Small substitutions at the face of phosphohistidine phosphatase SixA

Let's begin with the surface that our binder covers. The target is the phosphohistidine phosphatase SixA from a Nitrospirota bacterium, an enzyme of the family that removes phosphate from histidine. The patch in question is largely nonpolar: strands and loops offering methionines, valine, isoleucine and aromatic rings, with a few charged residues near its edges. On it sits a minibinder of 68 residues. Everything here, structures and outcomes alike, is computed; nobody has measured binding in an assay.

Here is the target sequence: MKLYLLRHGEAKSKDEDPEQALTDNGQAAVLRVASFAQGAGVSAARIVHSGKRRARQTAEIIAGLLKPTPALSASDGLDPMDEPGIWMSRLDEEKQPIMLVGHLPYMGRLASVLLCGNSEKETITFTAGSMLCLHRSTEGAWTVQWMITPAMLR
And here is the binder we start from: MKKAKAKIIDTLNGFLLIVTLENDDGEEVELVFQFPKEFKDLSEKELFEYAKKKSIFPVKKYIDILLN

In silico complex, binder last:
Amino acid sequence: MKLYLLRHGEAKSKDEDPEQALTDNGQAAVLRVASFAQGAGVSAARIVHSGKRRARQTAEIIAGLLKPTPALSASDGLDPMDEPGIWMSRLDEEKQPIMLVGHLPYMGRLASVLLCGNSEKETITFTAGSMLCLHRSTEGAWTVQWMITPAMLR
Amino acid sequence: MKKAKAKIIDTLNGFLLIVTLENDDGEEVELVFQFPKEFKDLSEKELFEYAKKKSIFPVKKYIDILLN
């Protein structure tokens, strides 16, 4: 089973935009990652995001390029300061590939609890628009398959 | 000239080799590789050779830079 963890693209500051929509550069970077994912055969039954505009916009761009089109939804438990244990437990019930779109420090903490058993261990740095592919074995063991950042895709 | 930095992080199911380098545009790029525990005694060069065999295309380009 594959899990994709995605940090939202570059977003405007609250001073520029109270809704913190993606910047033009953020949208372009996410589109490069989406194009890579389509070409690499990335498939997800669902894309779940935090509901914040920057995460929703990121999820919408990805979904627009994946075939077949994933189901999109917002969910609790993906905000920047949420506890990763919530989604760690929910992932035990996911049988199909799934993508989560969220924020820092949350995405790093979720990756660390899955890989190391410790959400506070520093492991993976998510730059804006980065996508991490994790694999869960039939025995429940988590490993990294790959990670792609927008800087790699210029 | 790019300067790479590497670190190893133990995981429940092996270890990560994390490599930070600067691309031609001056941006920092972080490469993340997962290895089984049995590979702990391999050199960084040996780890990069193994990683190259199984890496996706954009990452292979960066591994070639690291091996040279």

Let me walk you across the starting interface. The binder's first strand and the loop after it, residues 9 to 13, run past the target's Thr123, Lys121, Leu115 and Cys116. Its third strand, residues 27 to 34, crosses the middle of the patch, near the target's Met147, Ala151 and Met152. Its Ile56, Pro58 and Tyr62 close the far side, by the target's Phe36, Trp146 and Ile148. Each trial changes the best design so far, and a change is carried forward only if it is predicted to improve on that design.

Trial 1 is E27D, on the binder's third strand. In the event of E27D, affinity for the target will probably stay put. Glu27 rests on the target's Ala151 and forms a salt bridge with the target's Arg154. Asp27 keeps the negative charge on a shorter side chain, which may be why the modelled salt bridge is gone and only a light touch on Ala151 remains. The starting design stays the best design so far.

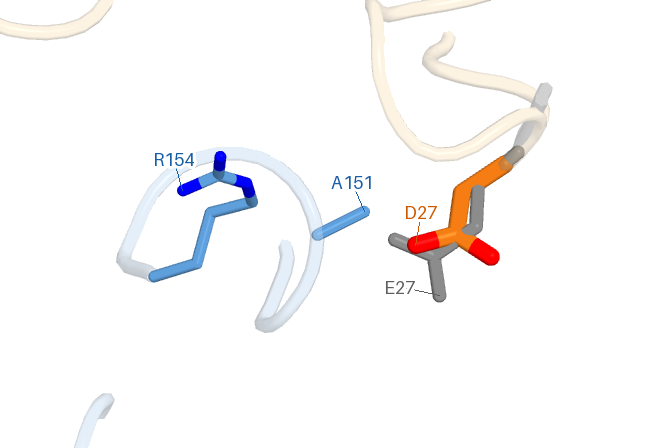
Close-up of E27D with the target's Ala151 and Arg154; the old side chain is gray, the new one orange and the target's residues blue. These views use one predicted model apiece and draw its polar contacts as dashes; the discussion ignores those that don't recur across predictions.

Trial 2 is I56P, in the loop leading into the binder's second helix. With I56P, the binder is expected to bind more tightly. Ile56 touches the target's Phe36, Trp146 and Ile148; Pro56 keeps the two aromatic residues and gives up Ile148. Proline is compact and nonpolar, so it plausibly suits those rings, but the contacts alone don't explain a gain. The best design so far now carries Pro56.

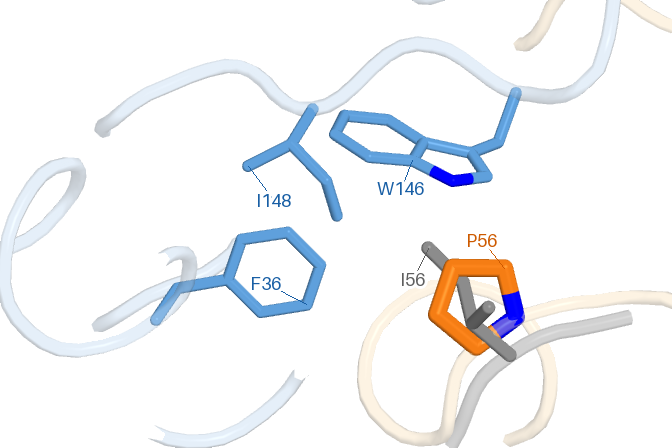
Close-up of I56P with the target's Phe36, Trp146 and Ile148.

Trial 3 pairs L16E, on the binder's second strand, with E30D, on its third. If L16E and E30D are made, the binder is predicted to bind the target far worse. Before the change, Leu16 lies against the target's Val144, while Glu30 touches the target's Thr125 and hydrogen-bonds to its backbone. Afterwards the model settles on no reliable placement, so there are no new contacts to read. A negative charge facing Val144 is a likely problem, though the pair can't be separated. Leu16 and Glu30 stay.

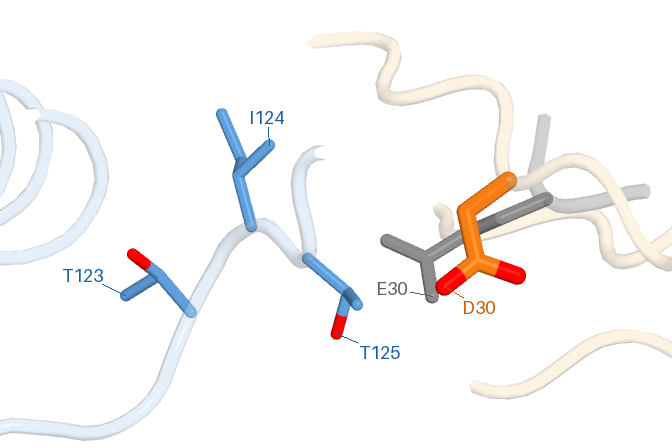
Close-up of E30D, laid onto the earlier design's pose, with the target's Thr123, Ile124 and Thr125.

Trial 4 combines V29Y, on the third strand, with V59H, on the second helix. In the event of V29Y and V59H, affinity for the target will probably decrease. Val29 sits on the target's Met152; Tyr29 covers Met152 and Ala151. His59 gains a hydrogen bond to the backbone of the target's Met147 and a firmer contact with Met152. Meanwhile the binder's Glu27 loses Ala151, and its Glu30 loses the hydrogen bond to the Thr125 backbone. Perhaps the bulkier side chains disturb their neighbors, but which one matters is unknown. Neither is kept.

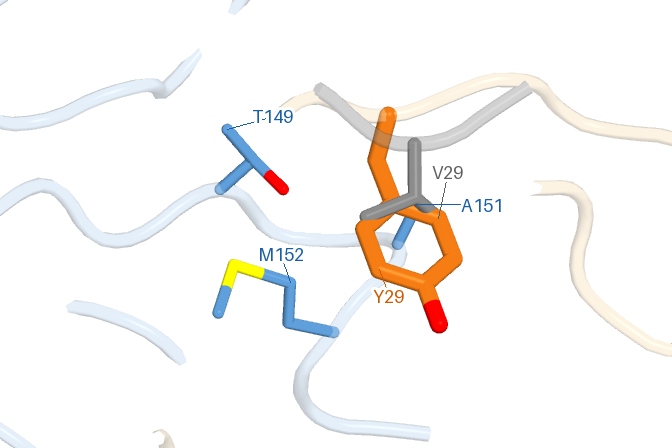
Close-up of V29Y with the target's Thr149, Ala151 and Met152.

Trial 5 pairs L12K, in the loop after the first strand, with E30Q. With L12K and E30Q, the binder is expected to bind just as tightly. Lys12 keeps everything Leu12 had: the backbone-to-backbone hydrogen bond with the target's Leu115, and contact with Leu115 and Cys116. Gln30 keeps the bond to the Thr125 backbone and adds one to Thr125 itself. Gln is close to Glu in size and still polar, which probably helps it fit. The best design so far is unchanged.

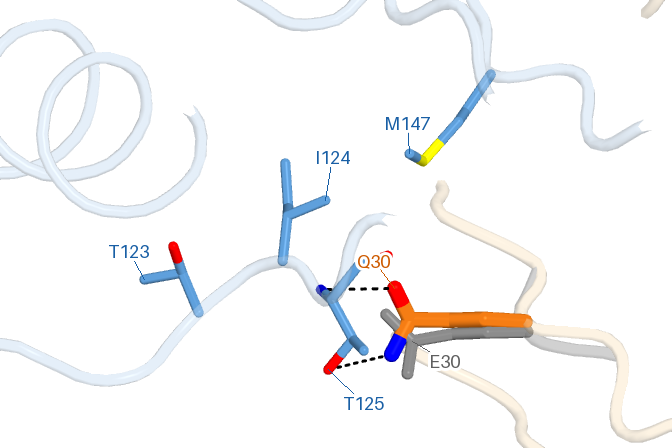
Close-up of E30Q with the target's Thr123, Ile124, Thr125 and Met147.

Trial 6 returns to E27D, this time alongside Pro56. If E27D is made, the binder is predicted to bind the target equally well. Here Asp27 holds both of Glu27's contacts, the target's Ala151 and the salt bridge with Arg154. The charge is the same, so an even result is plausible. Glu27 remains in the best design so far.

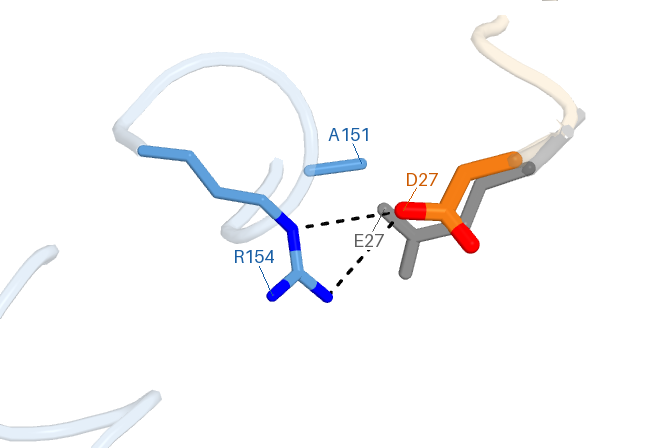
Close-up of E27D with the target's Ala151 and Arg154.

Trial 7 is I18L, on the second strand. In the event of I18L, affinity for the target will probably stay put. Both Ile18 and Leu18 only graze the target's Thr123, and the two side chains are alike in size and greasiness. Elsewhere, the binder's Asn23 picks up a hydrogen bond to the backbone of the target's Ala151, with no visible benefit. Ile18 stays.

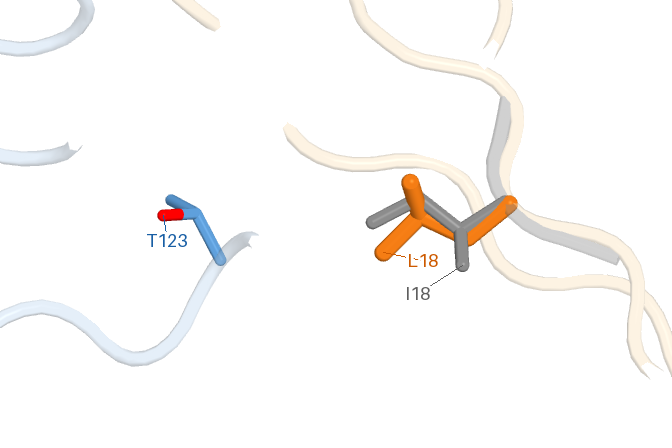
Close-up of I18L with the target's Thr123.

Trial 8 is N23L, near the end of the second strand. With N23L, the binder is expected to bind just as tightly. Asn23 has a faint contact with the target's Ala151, and Leu23 has an equally faint one with the target's Arg154. The binder's Asp25 now forms a salt bridge with Arg154, yet the prediction doesn't move. This position appears to be peripheral. Asn23 stays.

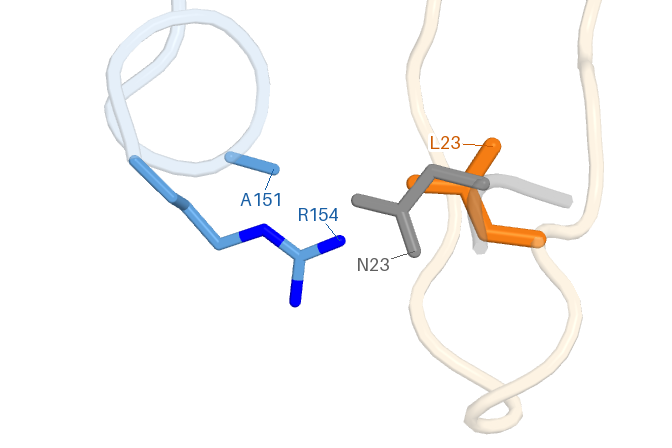
Close-up of N23L with the target's Ala151 and Arg154.

Trial 9 joins T11L, in the loop after the first strand, to V29A, on the third. If T11L and V29A are made, the binder is predicted to bind the target far worse. Leu11 keeps the target's Leu115 but loses Cys116; Ala29 still reaches Met152. Around them, the binder's Leu12 loses its hydrogen bond and its side-chain contact with Leu115, and Asn13 loses the target's Ala141. Leu16 gains Thr123. The larger Leu11 may crowd the loop, and the smaller Ala29 may fill less space, but the pair hides which matters more. Both are dropped.

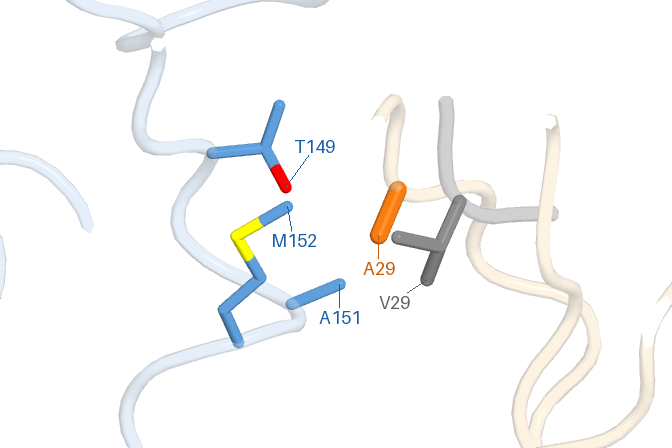
Close-up of V29A with the target's Thr149, Ala151 and Met152.

Trial 10 combines I9V, on the first strand, with Q34W, on the third. In the event of I9V and Q34W, affinity for the target will probably stay put. Val9 shifts from the target's Thr123 to its Lys121. Trp34 still covers the target's Thr143 and Val144, but can't replace Gln34's hydrogen bond to the Val144 backbone. Asn13 loses its bond to the Trp142 backbone, while Leu16 gains Thr123 and Glu30 gains a bond to the Phe126 backbone. Those gains and losses may simply offset one another. The best design so far stands.

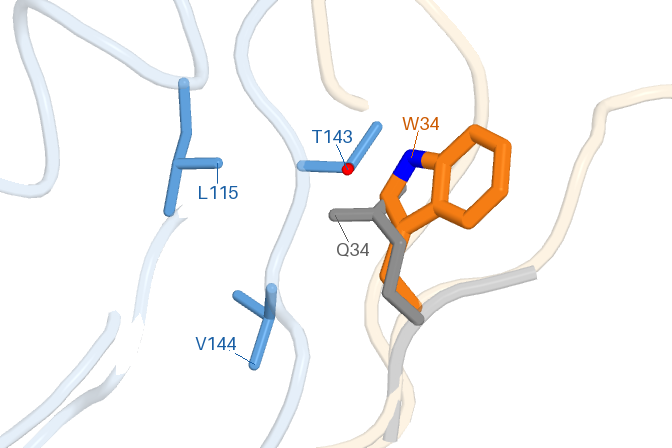
Close-up of Q34W with the target's Leu115, Thr143 and Val144.

Trial 11 pairs D10N with L12N, at the end of the first strand and just beyond it. With D10N and L12N, the binder is expected to bind just as tightly. Residue 10 still hydrogen-bonds through its backbone to the target's Lys121. Residue 12 keeps its backbone bond with Leu115 and its contacts with Leu115 and Cys116. Since backbone bonds don't need a particular side chain, the even result makes sense. Asp10 and Leu12 stay.

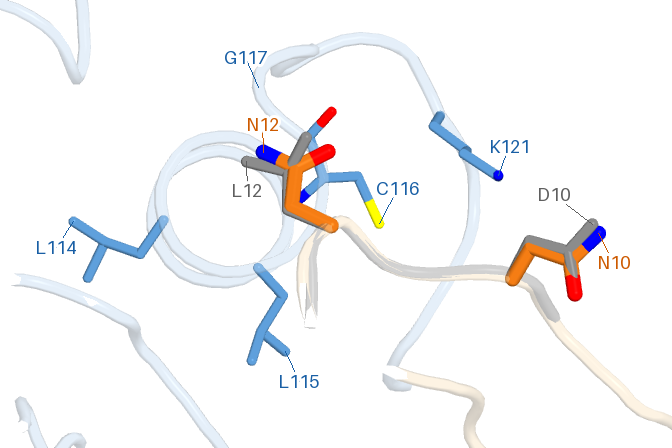
Close-up of L12N and D10N with the target's Leu114, Leu115, Cys116, Gly117 and Lys121.

Trial 12 combines N23L with V32I, in the middle of the third strand. If N23L and V32I are made, the binder is predicted to bind the target equally well. Leu23 has no lasting contact with the target. Ile32 keeps the target's Ile124 and Met147 but loses Val144. Glu27, Glu30 and Leu31 also lose contacts with Ala151, the Thr125 backbone and Met152, respectively. The contacts don't explain why the prediction holds level despite this. Neither substitution is kept.

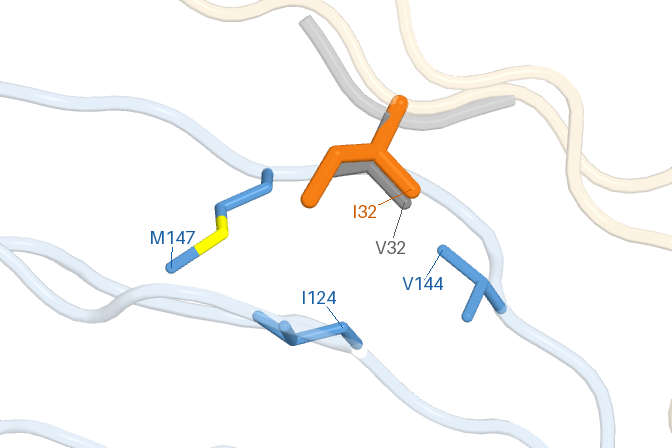
Close-up of V32I with the target's Ile124, Val144 and Met147.

Trial 13 is I9Y, on the first strand. In the event of I9Y, affinity for the target will probably stay put. Tyr9 is larger and reaches the target's Lys121 as well as Thr123. Nearby, Leu12 gains Gly117, Leu16 gains Thr123 and Ile18 gains Ile124. So more contact doesn't guarantee a better prediction. Ile9 stays.

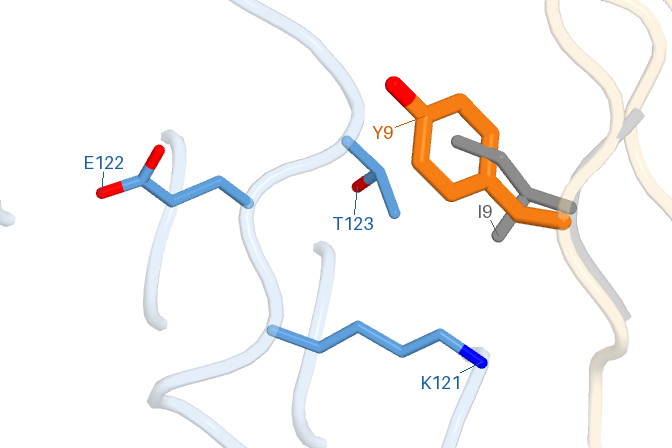
Close-up of I9Y with the target's Lys121, Glu122 and Thr123.

Trial 14 pairs L12R with E27R. With L12R and E27R, the binder is expected to bind just as tightly. Arg12 keeps Leu12's contacts and adds the target's Gly117. Arg27 gives up Ala151 and the salt bridge, and brings its positive charge close to the target's Arg32. Like charges repel, so that should cost something, but the overall prediction shows no loss. The best design so far is unchanged.

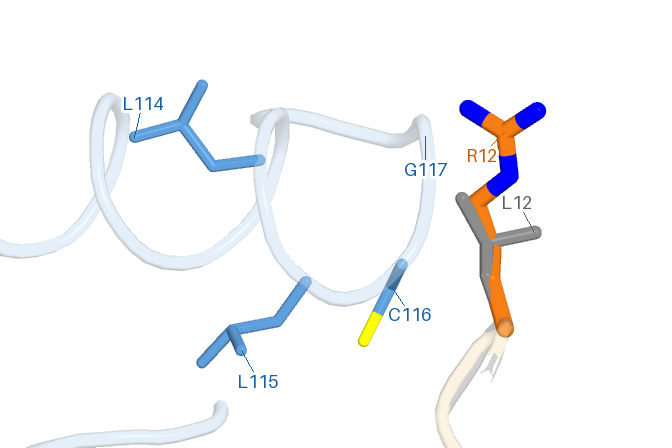
Close-up of L12R with the target's Leu114, Leu115, Cys116 and Gly117.

Trial 15 is Y62W, on the second helix. If Y62W is made, the binder is predicted to bind the target equally well. Trp62 still covers the target's Met152 and adds a hydrogen bond to its backbone. Around it, Asn23 and Val29 gain Ala151, Glu30 gains a bond to the Phe126 backbone, and Glu27 loses Ala151. One large aromatic replaces another, which may be why little changes. Tyr62 stays.

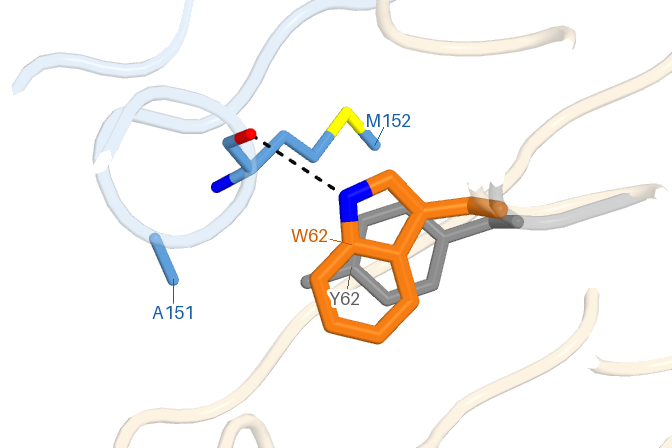
Close-up of Y62W with the target's Ala151 and Met152.

Trial 16 joins V29I and E30I, neighbors on the third strand. In the event of V29I and E30I, affinity for the target will probably increase. Ile29 keeps Met152 and adds Ala151. Ile30 gives up Thr125 and its backbone bond, and rests instead on the target's Met147 and Thr149. Leu16 also gains Ile124. Trading a charge for a nonpolar side chain probably suits Met147, but the two substitutions can't be credited separately. Both are carried forward with Pro56.

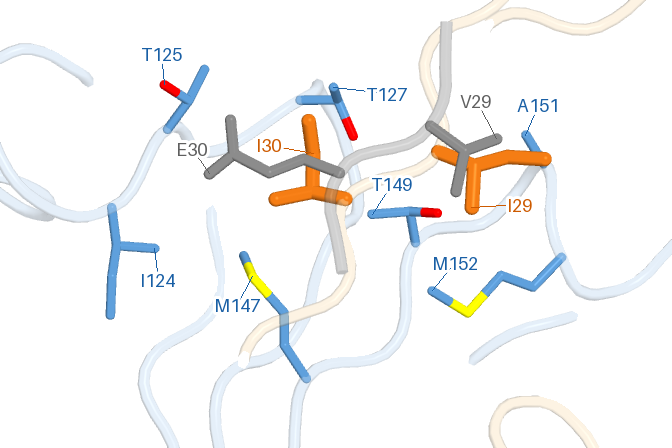
Close-up of E30I and V29I with the target's Ile124, Thr125, Thr127, Met147, Thr149, Ala151 and Met152.

Trial 17 combines I9V with K61R, on the second helix. With I9V and K61R, the binder is expected to bind just as tightly. The smaller Val9 makes only loose contact with the target's Lys121, Glu122 and Thr123. Arg61 skims Met152, where Lys61 had no lasting contact. Both residues seem to lie at the margin. Ile9 and Lys61 stay.

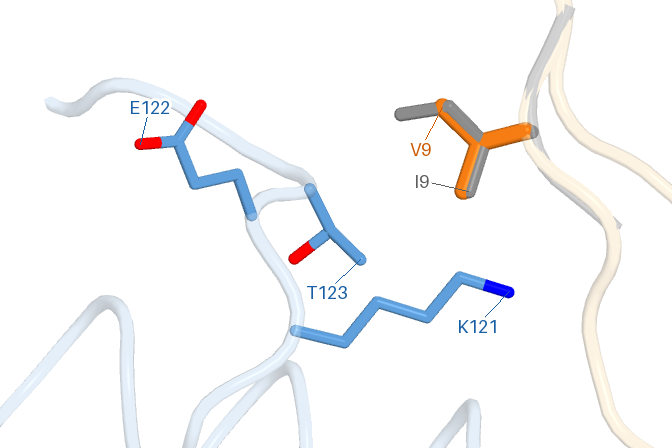
Close-up of I9V with the target's Lys121, Glu122 and Thr123.

Trial 18 is Q34W, now on its own. If Q34W is made, the binder is predicted to bind the target equally well. Trp34 again covers Thr143 and Val144 without the bond to the Val144 backbone, and Asn13 loses Ala141 and the Trp142 backbone. The broad aromatic surface may make up for the lost polar contacts. Gln34 stays.

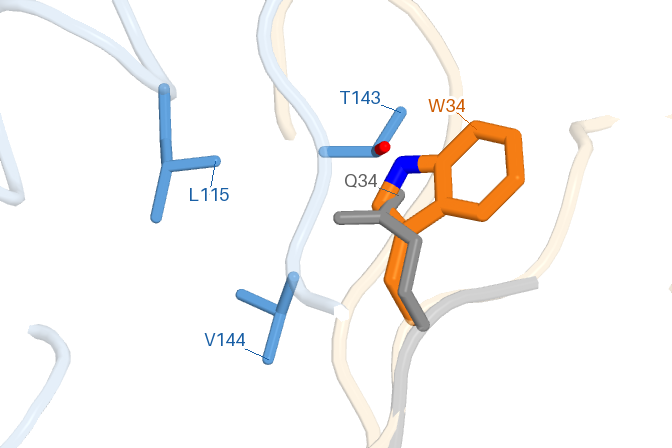
Close-up of Q34W with the target's Leu115, Thr143 and Val144.

That leaves the design from trial 16 as the overall best, predicted to bind better than the starting design, with three substitutions: V29I, E30I and I56P.

The final sequence is: MKKAKAKIIDTLNGFLLIVTLENDDGEEIILVFQFPKEFKDLSEKELFEYAKKKSPFPVKKYIDILLN

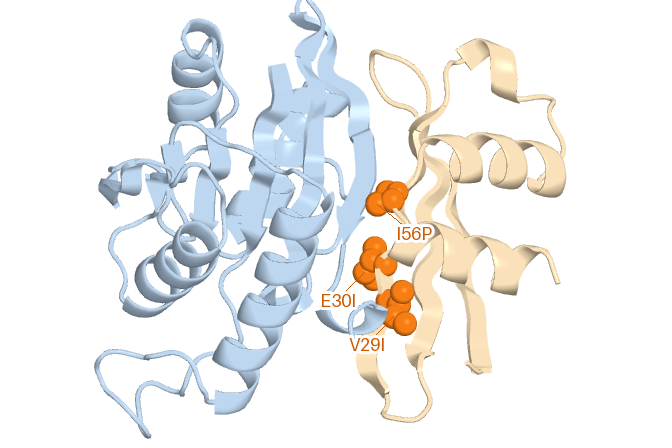
The whole final complex, target pale blue and binder pale orange, with the side chains that differ from the start as orange spheres.

So what does this target want from a binder? The predictions favor a nonpolar center. At binder positions 29 and 30, facing the target's Met147, Thr149, Ala151 and Met152, a pair of isoleucines does best. Tyrosine or alanine at 29, and aspartate at 30, appear only in pairs that fare worse, so caution is fair but blame is not settled. At position 56, beside the target's Phe36 and Trp146, proline is favored, and that gain comes from a single substitution. At position 16, keep a nonpolar side chain near Val144 and Ile124; an acid there is a poor bet, though it was tried only together with E30D.

Other positions are forgiving. Position 12 accepts lysine, asparagine or arginine, always in pairs, while its backbone bond to Leu115 persists. Position 9 takes valine or tyrosine, 34 takes tryptophan, and 62 takes tryptophan in place of tyrosine. At 27, the salt bridge with Arg154 looks dispensable. Avoid judging a substitution by its contacts alone: several add contacts here with no predicted gain.